A minibinder against tRNA-intron lyase, step by step

The starting design was a 78-residue minibinder against a tRNA-intron lyase from Thermoprotei, possibly just one domain of that enzyme. Every structure and outcome here was predicted by computer, and none was measured.

Target sequence: MLRGELKGDVVVIENGEEVAELESKSYGYRIERGLSLSLVEAAYLLDRGDLEVVDESGSNLSFEELVRVGARYDSNFWVKLSIYSDLRSRGFRVRLLRRGLEFLVERKVKSGEKRYLVIGLREGVRIGFKEIEAAIRRAREARRELVFAIIDKEGNVSYYALERVMGA

Starting design: MSELKRAQIGIIAIFIIAYAVKGKPIPLKIDDEDEELRKSSLALAAKVYEKVEENIDSLRLTVGGNFENDDDIEFKDN

Backbone model:
């Protein structure tokens, strides 16, 4: 059981063996005295039963309480968690980017590694082709396949790889 | 067909597909494998592209919108 402490908008892991385990699976980022998890990462691990999160008083937070904390810092928290959790459950390594609903996603396969840039789009959002073309360029520069994750108002997530939709 | 034109049609197709599956949980993988939906959506996307090509830089798409209806096609002026 991993153990972390809620500190503002992150969860900090200080145990060296736990830090090494999490780093090997592409969770968090290293800080001077441990590893810092985003609240999305912490909520995912807590919901799986892999992580306990404690607050300043030493009390364990429930999944619902941690999600409430995350939502206070980020109006897109639930959508990010939904996409993150789904991709992780499919066996991908996932990193959140600071830009909107963007994720670096990868998984080892026999023929090498599949690498994606996943961009979330919520139902009802309007988007222009200038923003989409910028996303295409970012994916190309990062040598990743561009994937749109579409989230409907009921919370269902669907994934569309641009190159596969176009064909060839 | 130019690489840019193909990509623009592909984007419109993605939005058409998203409309078609709206409200239905679909366990799609990152790789889309529903070939009939893909092909019909590309065909419709090409028709939509013909309507909007001259003004594509000001076009805005609504996620989950039905692009056979002009109500869901919007052009933005600055």
């Amino acid at each position: 059981m991993l153990r972390g402490e809620l500190k503002g908008d992150v969860v900090v892991i200080e145990n060296g063996e736990e830090v090494a385990e999490l780093e090997s699976k592409s969770y968090g980022y290293r800080i001077e005295r441990g590893l810092s998890l985003s609240l999305v990462e912490a909520a995912y691990l807590l919901d799986r039963g892999d992580l306990e999160v404690v607050d300043e008083s030493g009390s364990n937070l429930s999944f619902e309480e941690l999600v409430r904390v995350g939502a206070r810092y980020d109006s897109n928290f639930w959508v990010k968690l939904s996409i993150y959790s789904d991709l992780r459950s499919r066996g991908f390594r996932v990193r959140l980017l600071r830009r909107g609903l963007e994720f670096l996603v990868e998984r080892k396969v026999k023929s090498g590694e599949k690498r994606y840039l996943v961009i979330g789009l919520r139902e009802g959002v309007r988007i222009g082709f200038k923003e989409i073309e910028a996303a295409i360029r970012r994916a190309r520069e990062a040598r990743r396949e561009l994937v749109f994750a579409i989230i409907d108002k009921e919370g269902n997530v669907s994934y569309y790889a641009l190159e596969r939709v176009m064909g060839a | 067909m130019s690489e840019l034109k193909r990509a623009q049609i592909g984007i419109i197709a993605i939005f058409i597909i998203a409309y078609a599956v709206k409200g239905k949980p679909i366990p799609l993988k990152i790789d889309d494998e529903d070939e009939e939906l893909r092909k019909s959506s590309l065909a419709l996307a090409a028709k939509v592209y013909e309507k909007v090509e001259e003004n594509i830089d000001s076009l805005r798409l609504t996620v989950g919108g039905n692009f056979e209806n002009d109500d869901d096609i919007e052009f933005k002026d600055n």

The binder's first helix laid Ile11, Ile12, Ile14, Phe15, Ile17 and Ala18 across a hydrophobic face that included target Phe129, Phe148, Ile150, Tyr160 and Leu162. Its first strand paired, backbone to backbone, with the target strand around Gly124 to Ile127, and its second helix reached target Val165 and Met166. Each step mutated the best design so far and was compared with it.

1. In the prediction, E3N with L42V rendered the binder far less sticky toward the target. Binder Glu3, in the first helix, had formed a salt bridge with target Arg140, and binder Leu42, in the second, had rested on target Met166. No reliable pose emerged, but losing the charge or shortening the hydrophobic side chain could have been responsible. The starting design was kept.

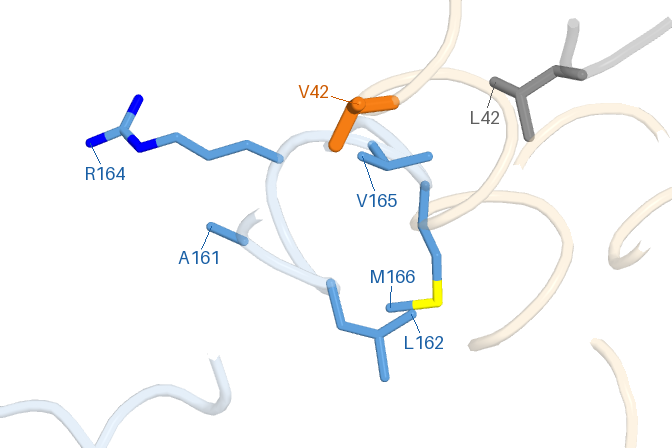
L42V is overlaid on the earlier pose, with the old side chain gray, the new one orange and target residues, including Val165 and Met166, blue. In every panel, a dashed line is a polar contact in that particular model; the text follows the consensus of the predictions, so the two can differ.

2. Put simply, I11L with R38I made the modelled binder stick much less tightly, and both were dropped. Binder Ile11 had nestled among target Phe129, Ile132, Phe148 and Leu162, while Arg38, in the binder's second helix, had hydrogen-bonded to the backbone of target Val165. The variant could not be placed with confidence. Leucine's different branching may have fitted poorly, and an isoleucine side chain cannot supply arginine's hydrogen bond.

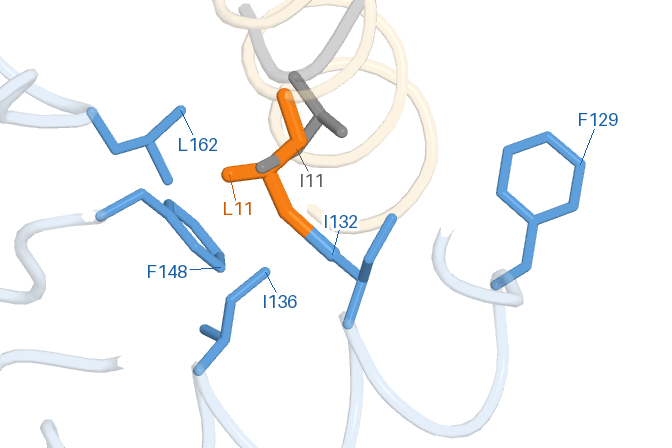
I11L is shown among target Phe129, Ile132, Phe148 and Leu162.

3. Once A7L and D31A were in the sequence, predicted affinity was far lower. Binder Ala7 had only grazed target Ile136, Leu162 and Met166, and the binder's loop residue Asp31 had grazed target Tyr116 and Arg164. With no dependable new pose, such light contacts did not explain the loss. Neither mutation was kept.

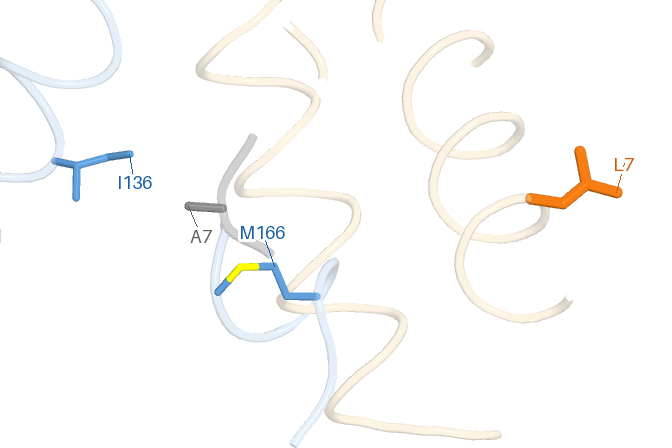
A7L is overlaid on the earlier pose beside target Ile136 and Met166.

4. The variant with E3W and T62Y showed greatly reduced computed binding and was set aside. Binder Glu3 had paired with target Arg140, and Thr62, on the binder's first strand, had lain against target Gly124. The new arrangement was uncertain, but the missing charge or the bulk of two aromatic side chains might have mattered.

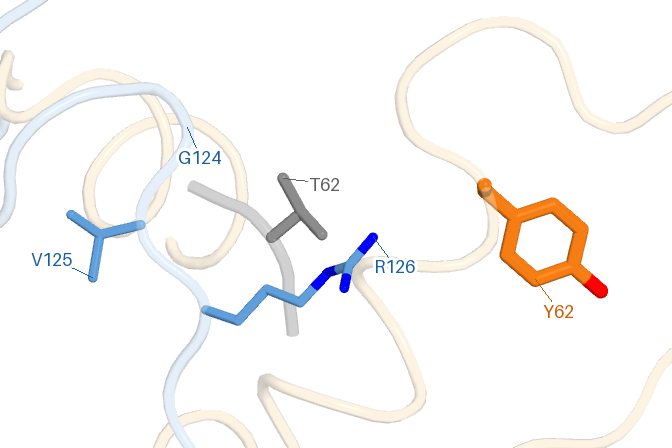
T62Y is overlaid on the earlier pose beside target Gly124, Val125 and Arg126.

5. The complex with the E3D and L59S variant was predicted to hold far less tightly than the best design so far, which stayed in place. No trustworthy pose was found. Aspartate kept binder Glu3's charge but offered less reach toward target Arg140. Serine put a polar group where Leu59, on the binder's first strand, had touched target Phe129, plausibly a poor match for that ring.

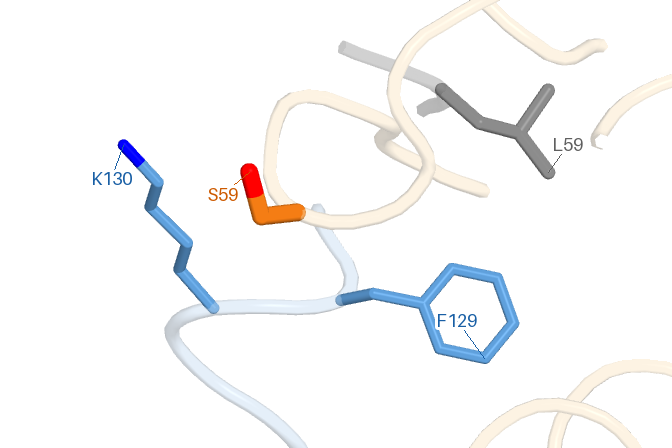
L59S is overlaid on the earlier pose near target Phe129 and Lys130.

6. As modelled, A18Y with R38Q left the binder less sticky, and the pair was discarded. Binder Ala18 had touched target Ile150. In an altered pose, the tyrosine met target Ile150, Ser158 and Tyr160 and hydrogen-bonded to target Glu123, while binder Gln38 lost arginine's hold on target Val165. The ring may have been too large for the original seating.

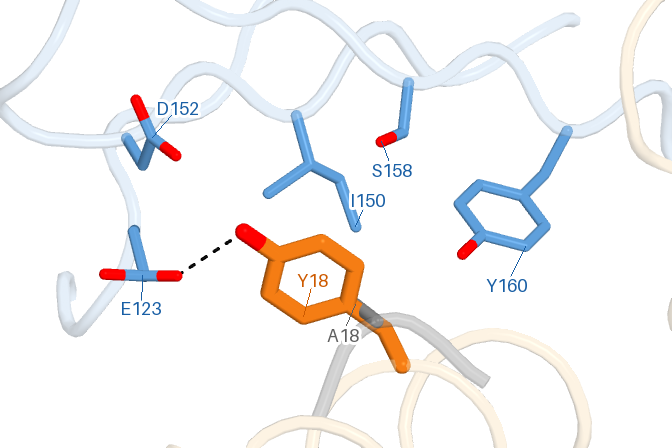
A18Y is shown with target Glu123, Ile150, Ser158 and Tyr160.

7. E3R with F15L made the binder stick less tightly in the prediction, so neither was retained. The binder sat differently: its Arg3 paired with target Glu123, whereas the glutamate had paired with target Arg140. Binder Phe15 had covered target Leu121 and Ile127, but the leucine lay against target Phe129, Ile132 and Leu162. Either the reversed charge or the lost ring could have unsettled the earlier pose.

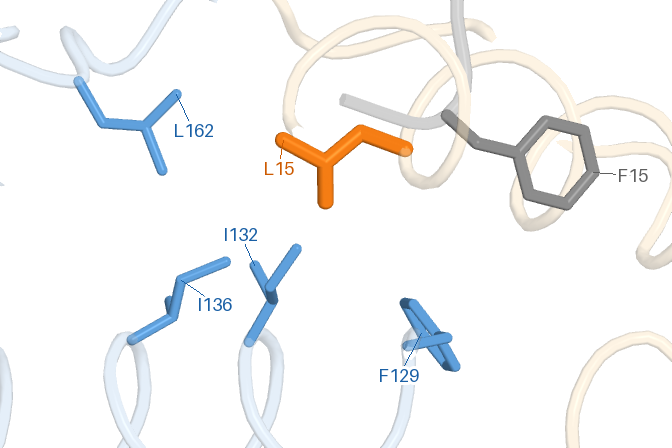
F15L is shown near target Phe129, Ile132 and Leu162, with the old binder overlaid on the new pose.

8. With K22R, D31E and L42G in place, expected affinity fell sharply, and all were dropped. The binder's loop residue Lys22 had formed a salt bridge with target Glu123, its Asp31 had brushed the target, and its Leu42 had met target Met166. No convincing pose resulted. Two mutations preserved charge, but glycine removes a side chain and tends to loosen helices, making it a reasonable, unproven suspect.

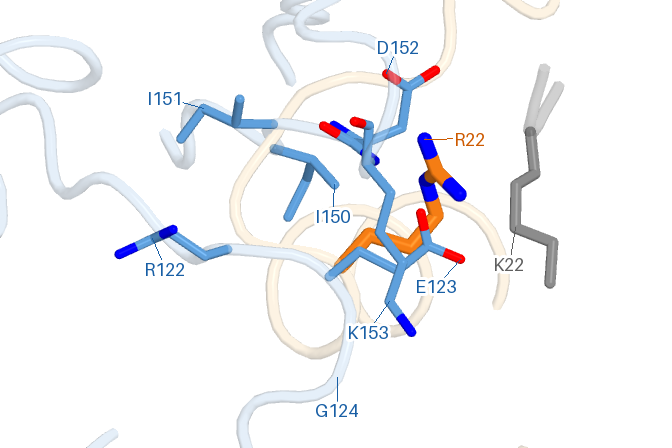
K22R is overlaid on the earlier pose near target Glu123 and Asp152.

9. The A7D and L42I variant showed much weaker predicted binding and was not kept. Its placement was unresolved. Binder Ala7 had lain close to target Ile136, Leu162 and Met166, hydrophobic surroundings that probably disfavored a carboxylate. Isoleucine might also have fitted target Met166 less well than binder Leu42 had.

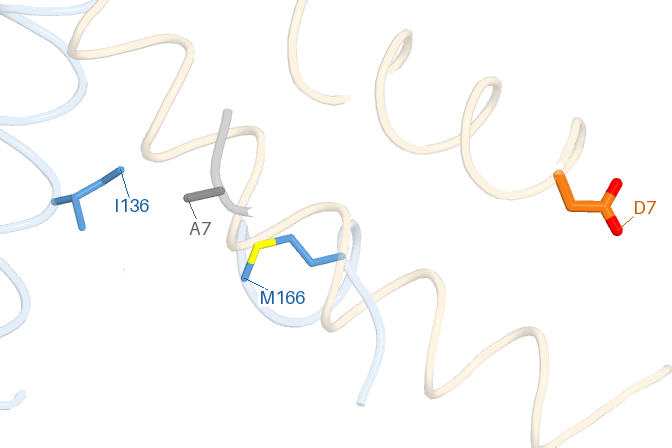
A7D is overlaid on the earlier pose beside target Ile136 and Met166.

10. The modelled complex carrying I14W and R38D held far less tightly than the best design so far, and both mutations were abandoned. Binder Ile14 had fitted among target Phe148, Tyr160, Leu162 and Val165, where tryptophan may have been too bulky. Aspartate could not donate binder Arg38's hydrogen bond to the target backbone. Without a reliable pose, both explanations remained tentative.

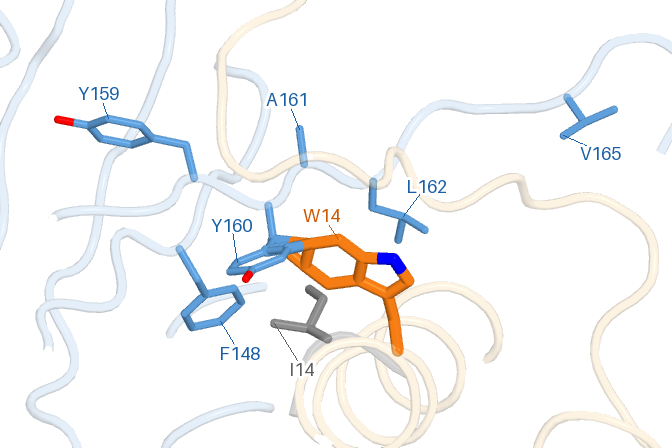
I14W is shown among target Phe148, Tyr160, Leu162 and Val165.

11. In the calculation, I11V with L61Q rendered the binder about as sticky as before. The pose changed, and binder Val11 kept target Ile132, Phe148 and Leu162 while trading target Phe129 for Ile136. Binder Leu61 had paired with the backbone of target Ile127 and touched target Phe129, but the glutamine merely brushed target Arg164. The contacts did not explain why that loss was tolerated. The starting design stayed.

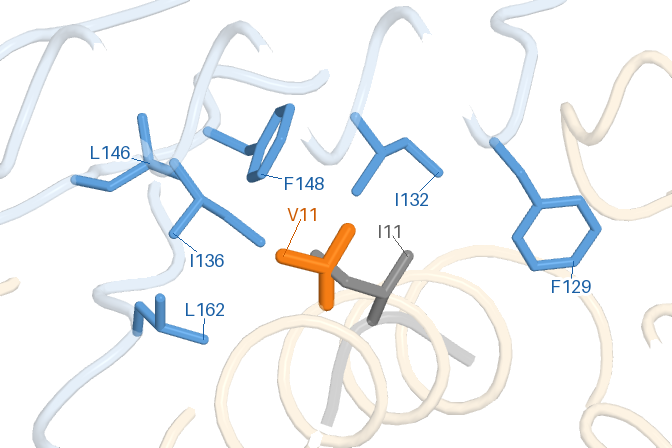
I11V is shown among target Ile132, Ile136, Phe148 and Leu162.

12. In short, V63H with E74K made the modelled binder stick far less tightly, and the pair was rejected. Binder Val63 had tucked against target Leu121 and Ile150 while its backbone bonded to target Gly124 and Val125. Glu74, on the binder's second strand, had formed a salt bridge with target Arg126. No clear pose emerged, but histidine may have crowded its site, and lysine may have repelled the arginine.

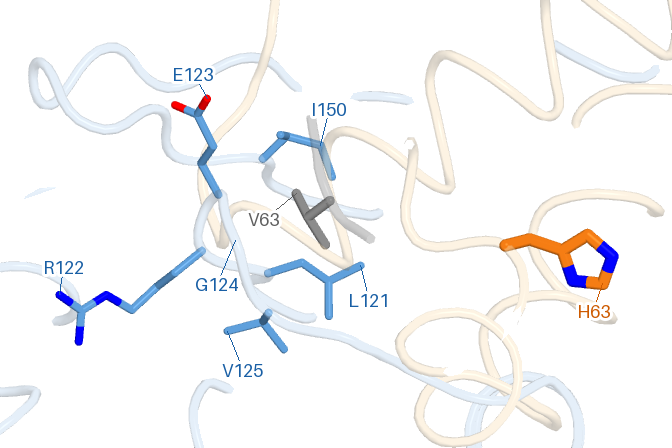
V63H is overlaid on the earlier pose near target Leu121, Gly124, Val125 and Ile150.

13. Once L59A and E74Y were introduced, predicted affinity was far higher, and this became the best design so far. Binder Ala59 still touched target Phe129, and binder Tyr74 lay against target Arg126 without the former salt bridge. Elsewhere, binder Ala7 and Ile11 gained packing against target Ile136, and binder Arg38 bonded to the backbone of target Met166. Some contacts lapsed, including binder Gln8's hydrogen bond to target Glu133. A smaller, still nonpolar side chain may have let the binder settle, or tyrosine may have suited arginine's flat face, but neither mutation was tested alone.

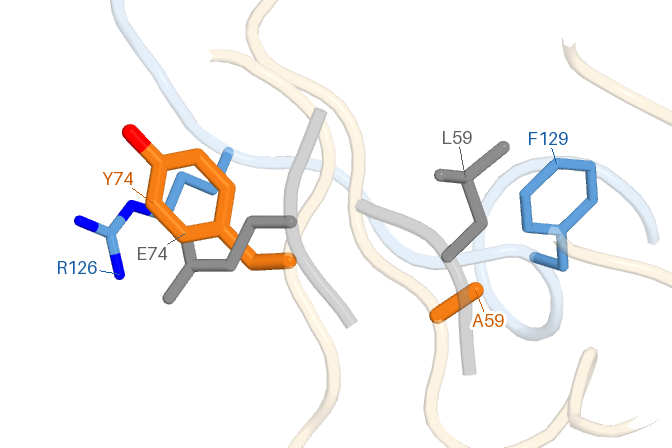
L59A and E74Y are shown with target Arg126 and Phe129.

14. The A18L and R60G variant showed greatly reduced modelled binding and was discarded. In a different pose, binder residue 18 left target Ile150 and Tyr160 for target Phe129, Ile132 and Glu133. Binder Arg60 had rested on target Ile127 and Gly128, which glycine only skimmed. As in step 6, a larger residue 18 may not have fitted, though glycine could also have loosened the strand.

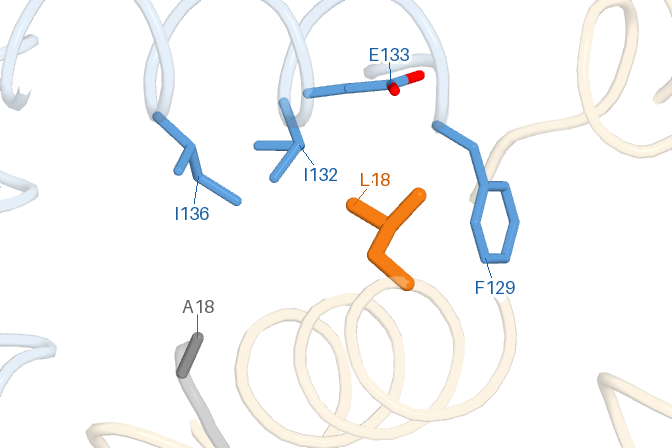
A18L is shown near target Phe129, Ile132 and Glu133, with the old binder overlaid on the new pose.

15. The complex carrying I26E, L42F and V63E was computed to hold far less tightly than the best design so far, so none was kept. The binder's loop residue Ile26 had made no lasting contact, and its Leu42 had scarcely reached target Val165 and Met166. Binder Val63, however, had sat against target Leu121, Ile127 and Ile150. Burying a charge there seemed the likeliest cost, although no dependable pose was available.

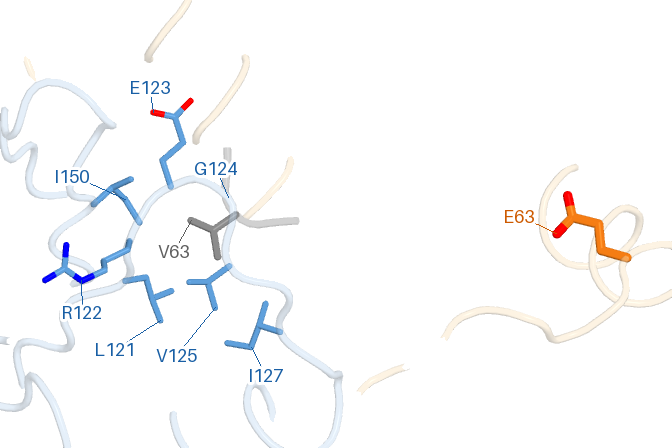
V63E is overlaid on the earlier pose near target Leu121, Ile127 and Ile150.

16. In the prediction, I11V, I30S and R60E rendered the binder stickier, and all were carried forward. Binder Val11 kept target Ile132, Phe148 and Leu162 but released target Ile136. In the binder's loop, Ser30 lost the backbone hydrogen bond that isoleucine had made to target Arg164. Binder Glu60 added target Arg126 to the contacts arginine had made. Nearby, binder Asp57 met target Lys130, and binder Ala59 paired with the backbone of target Phe129. Reversing a positive charge beside target Arg126 plausibly helped, though its contribution was not isolated.

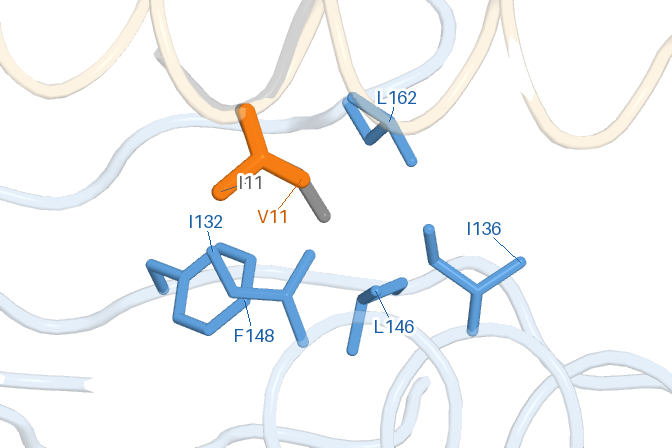
I11V is shown with target Ile132, Ile136, Phe148 and Leu162.

17. Put simply, V21N with K29D made the modelled binder stick more tightly, and both were kept. Val21, ending the binder's first helix, had only brushed target Tyr160, whereas asparagine hydrogen-bonded to it. The binder's loop residue Lys29 had lacked a steady partner, but aspartate formed salt bridges with target Arg90 and Arg107 and touched target Phe92. The backbones of binder Lys24 and Ile26 also bonded to target Ser158, while binder Ala59 lost its backbone bond. Together, the mutations appeared to secure the loop through better polar matching.

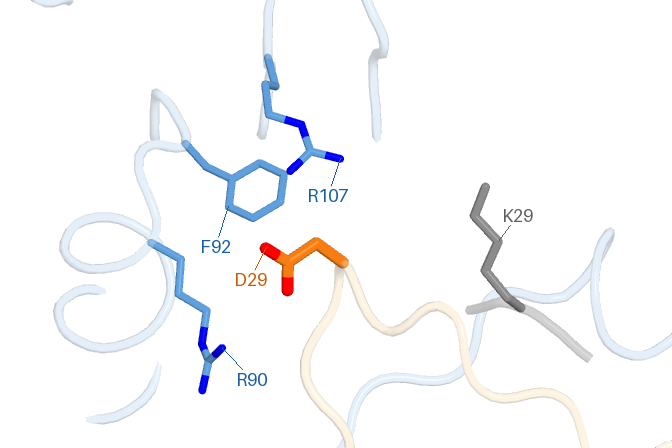
K29D is shown near target Arg90, Phe92 and Arg107, with the old binder overlaid on the new pose.

The best design overall came from step 17 and was predicted to bind far better than the start. It carried I11V, V21N, K29D, I30S, L59A, R60E and E74Y.

Final design: MSELKRAQIGVIAIFIIAYANKGKPIPLDSDDEDEELRKSSLALAAKVYEKVEENIDSAELTVGGNFENDDDIYFKDN

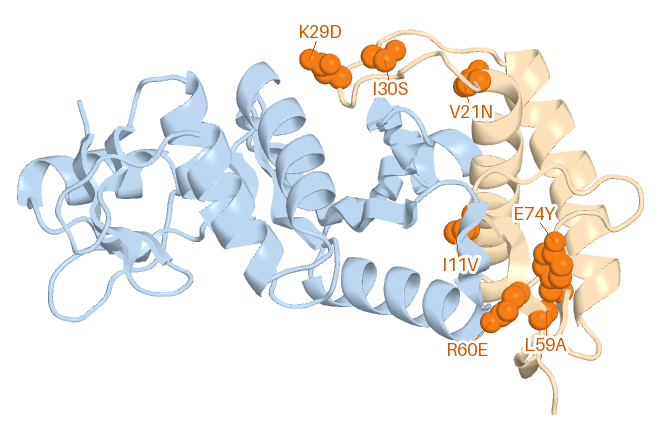
The whole final complex is shown with the target pale blue, the binder pale orange and the side chains that differ from the start as orange spheres.

Against this target, the predictions favored a hydrophobic helix with carefully sized side chains. Binder positions 11, 14 and 15 carried its core, with valine or isoleucine at 11, isoleucine at 14 and phenylalanine at 15, flanked by alanines at 7 and 18. They also favored a strand paired along target Gly124 to Ile127, with binder Ala59 and Leu61 against target Phe129 and binder Val63 against target Leu121 and Ile150.

Around that core, the favored design answered the target's arginines: binder Asp29 faced target Arg90 and Arg107, and binder Glu60 and Tyr74 met target Arg126. Binder Asn21 hydrogen-bonded to target Tyr160, and binder Arg38 to the backbone of target Val165 and Met166.

The predictions disfavored variants with larger side chains at binder positions 7, 14 or 18, polar or charged residues at 7 or 63, glycine at 42 or 60, or replacements for binder Glu3 or Arg38. Because every step combined mutations, these preferences for individual positions remained inferences.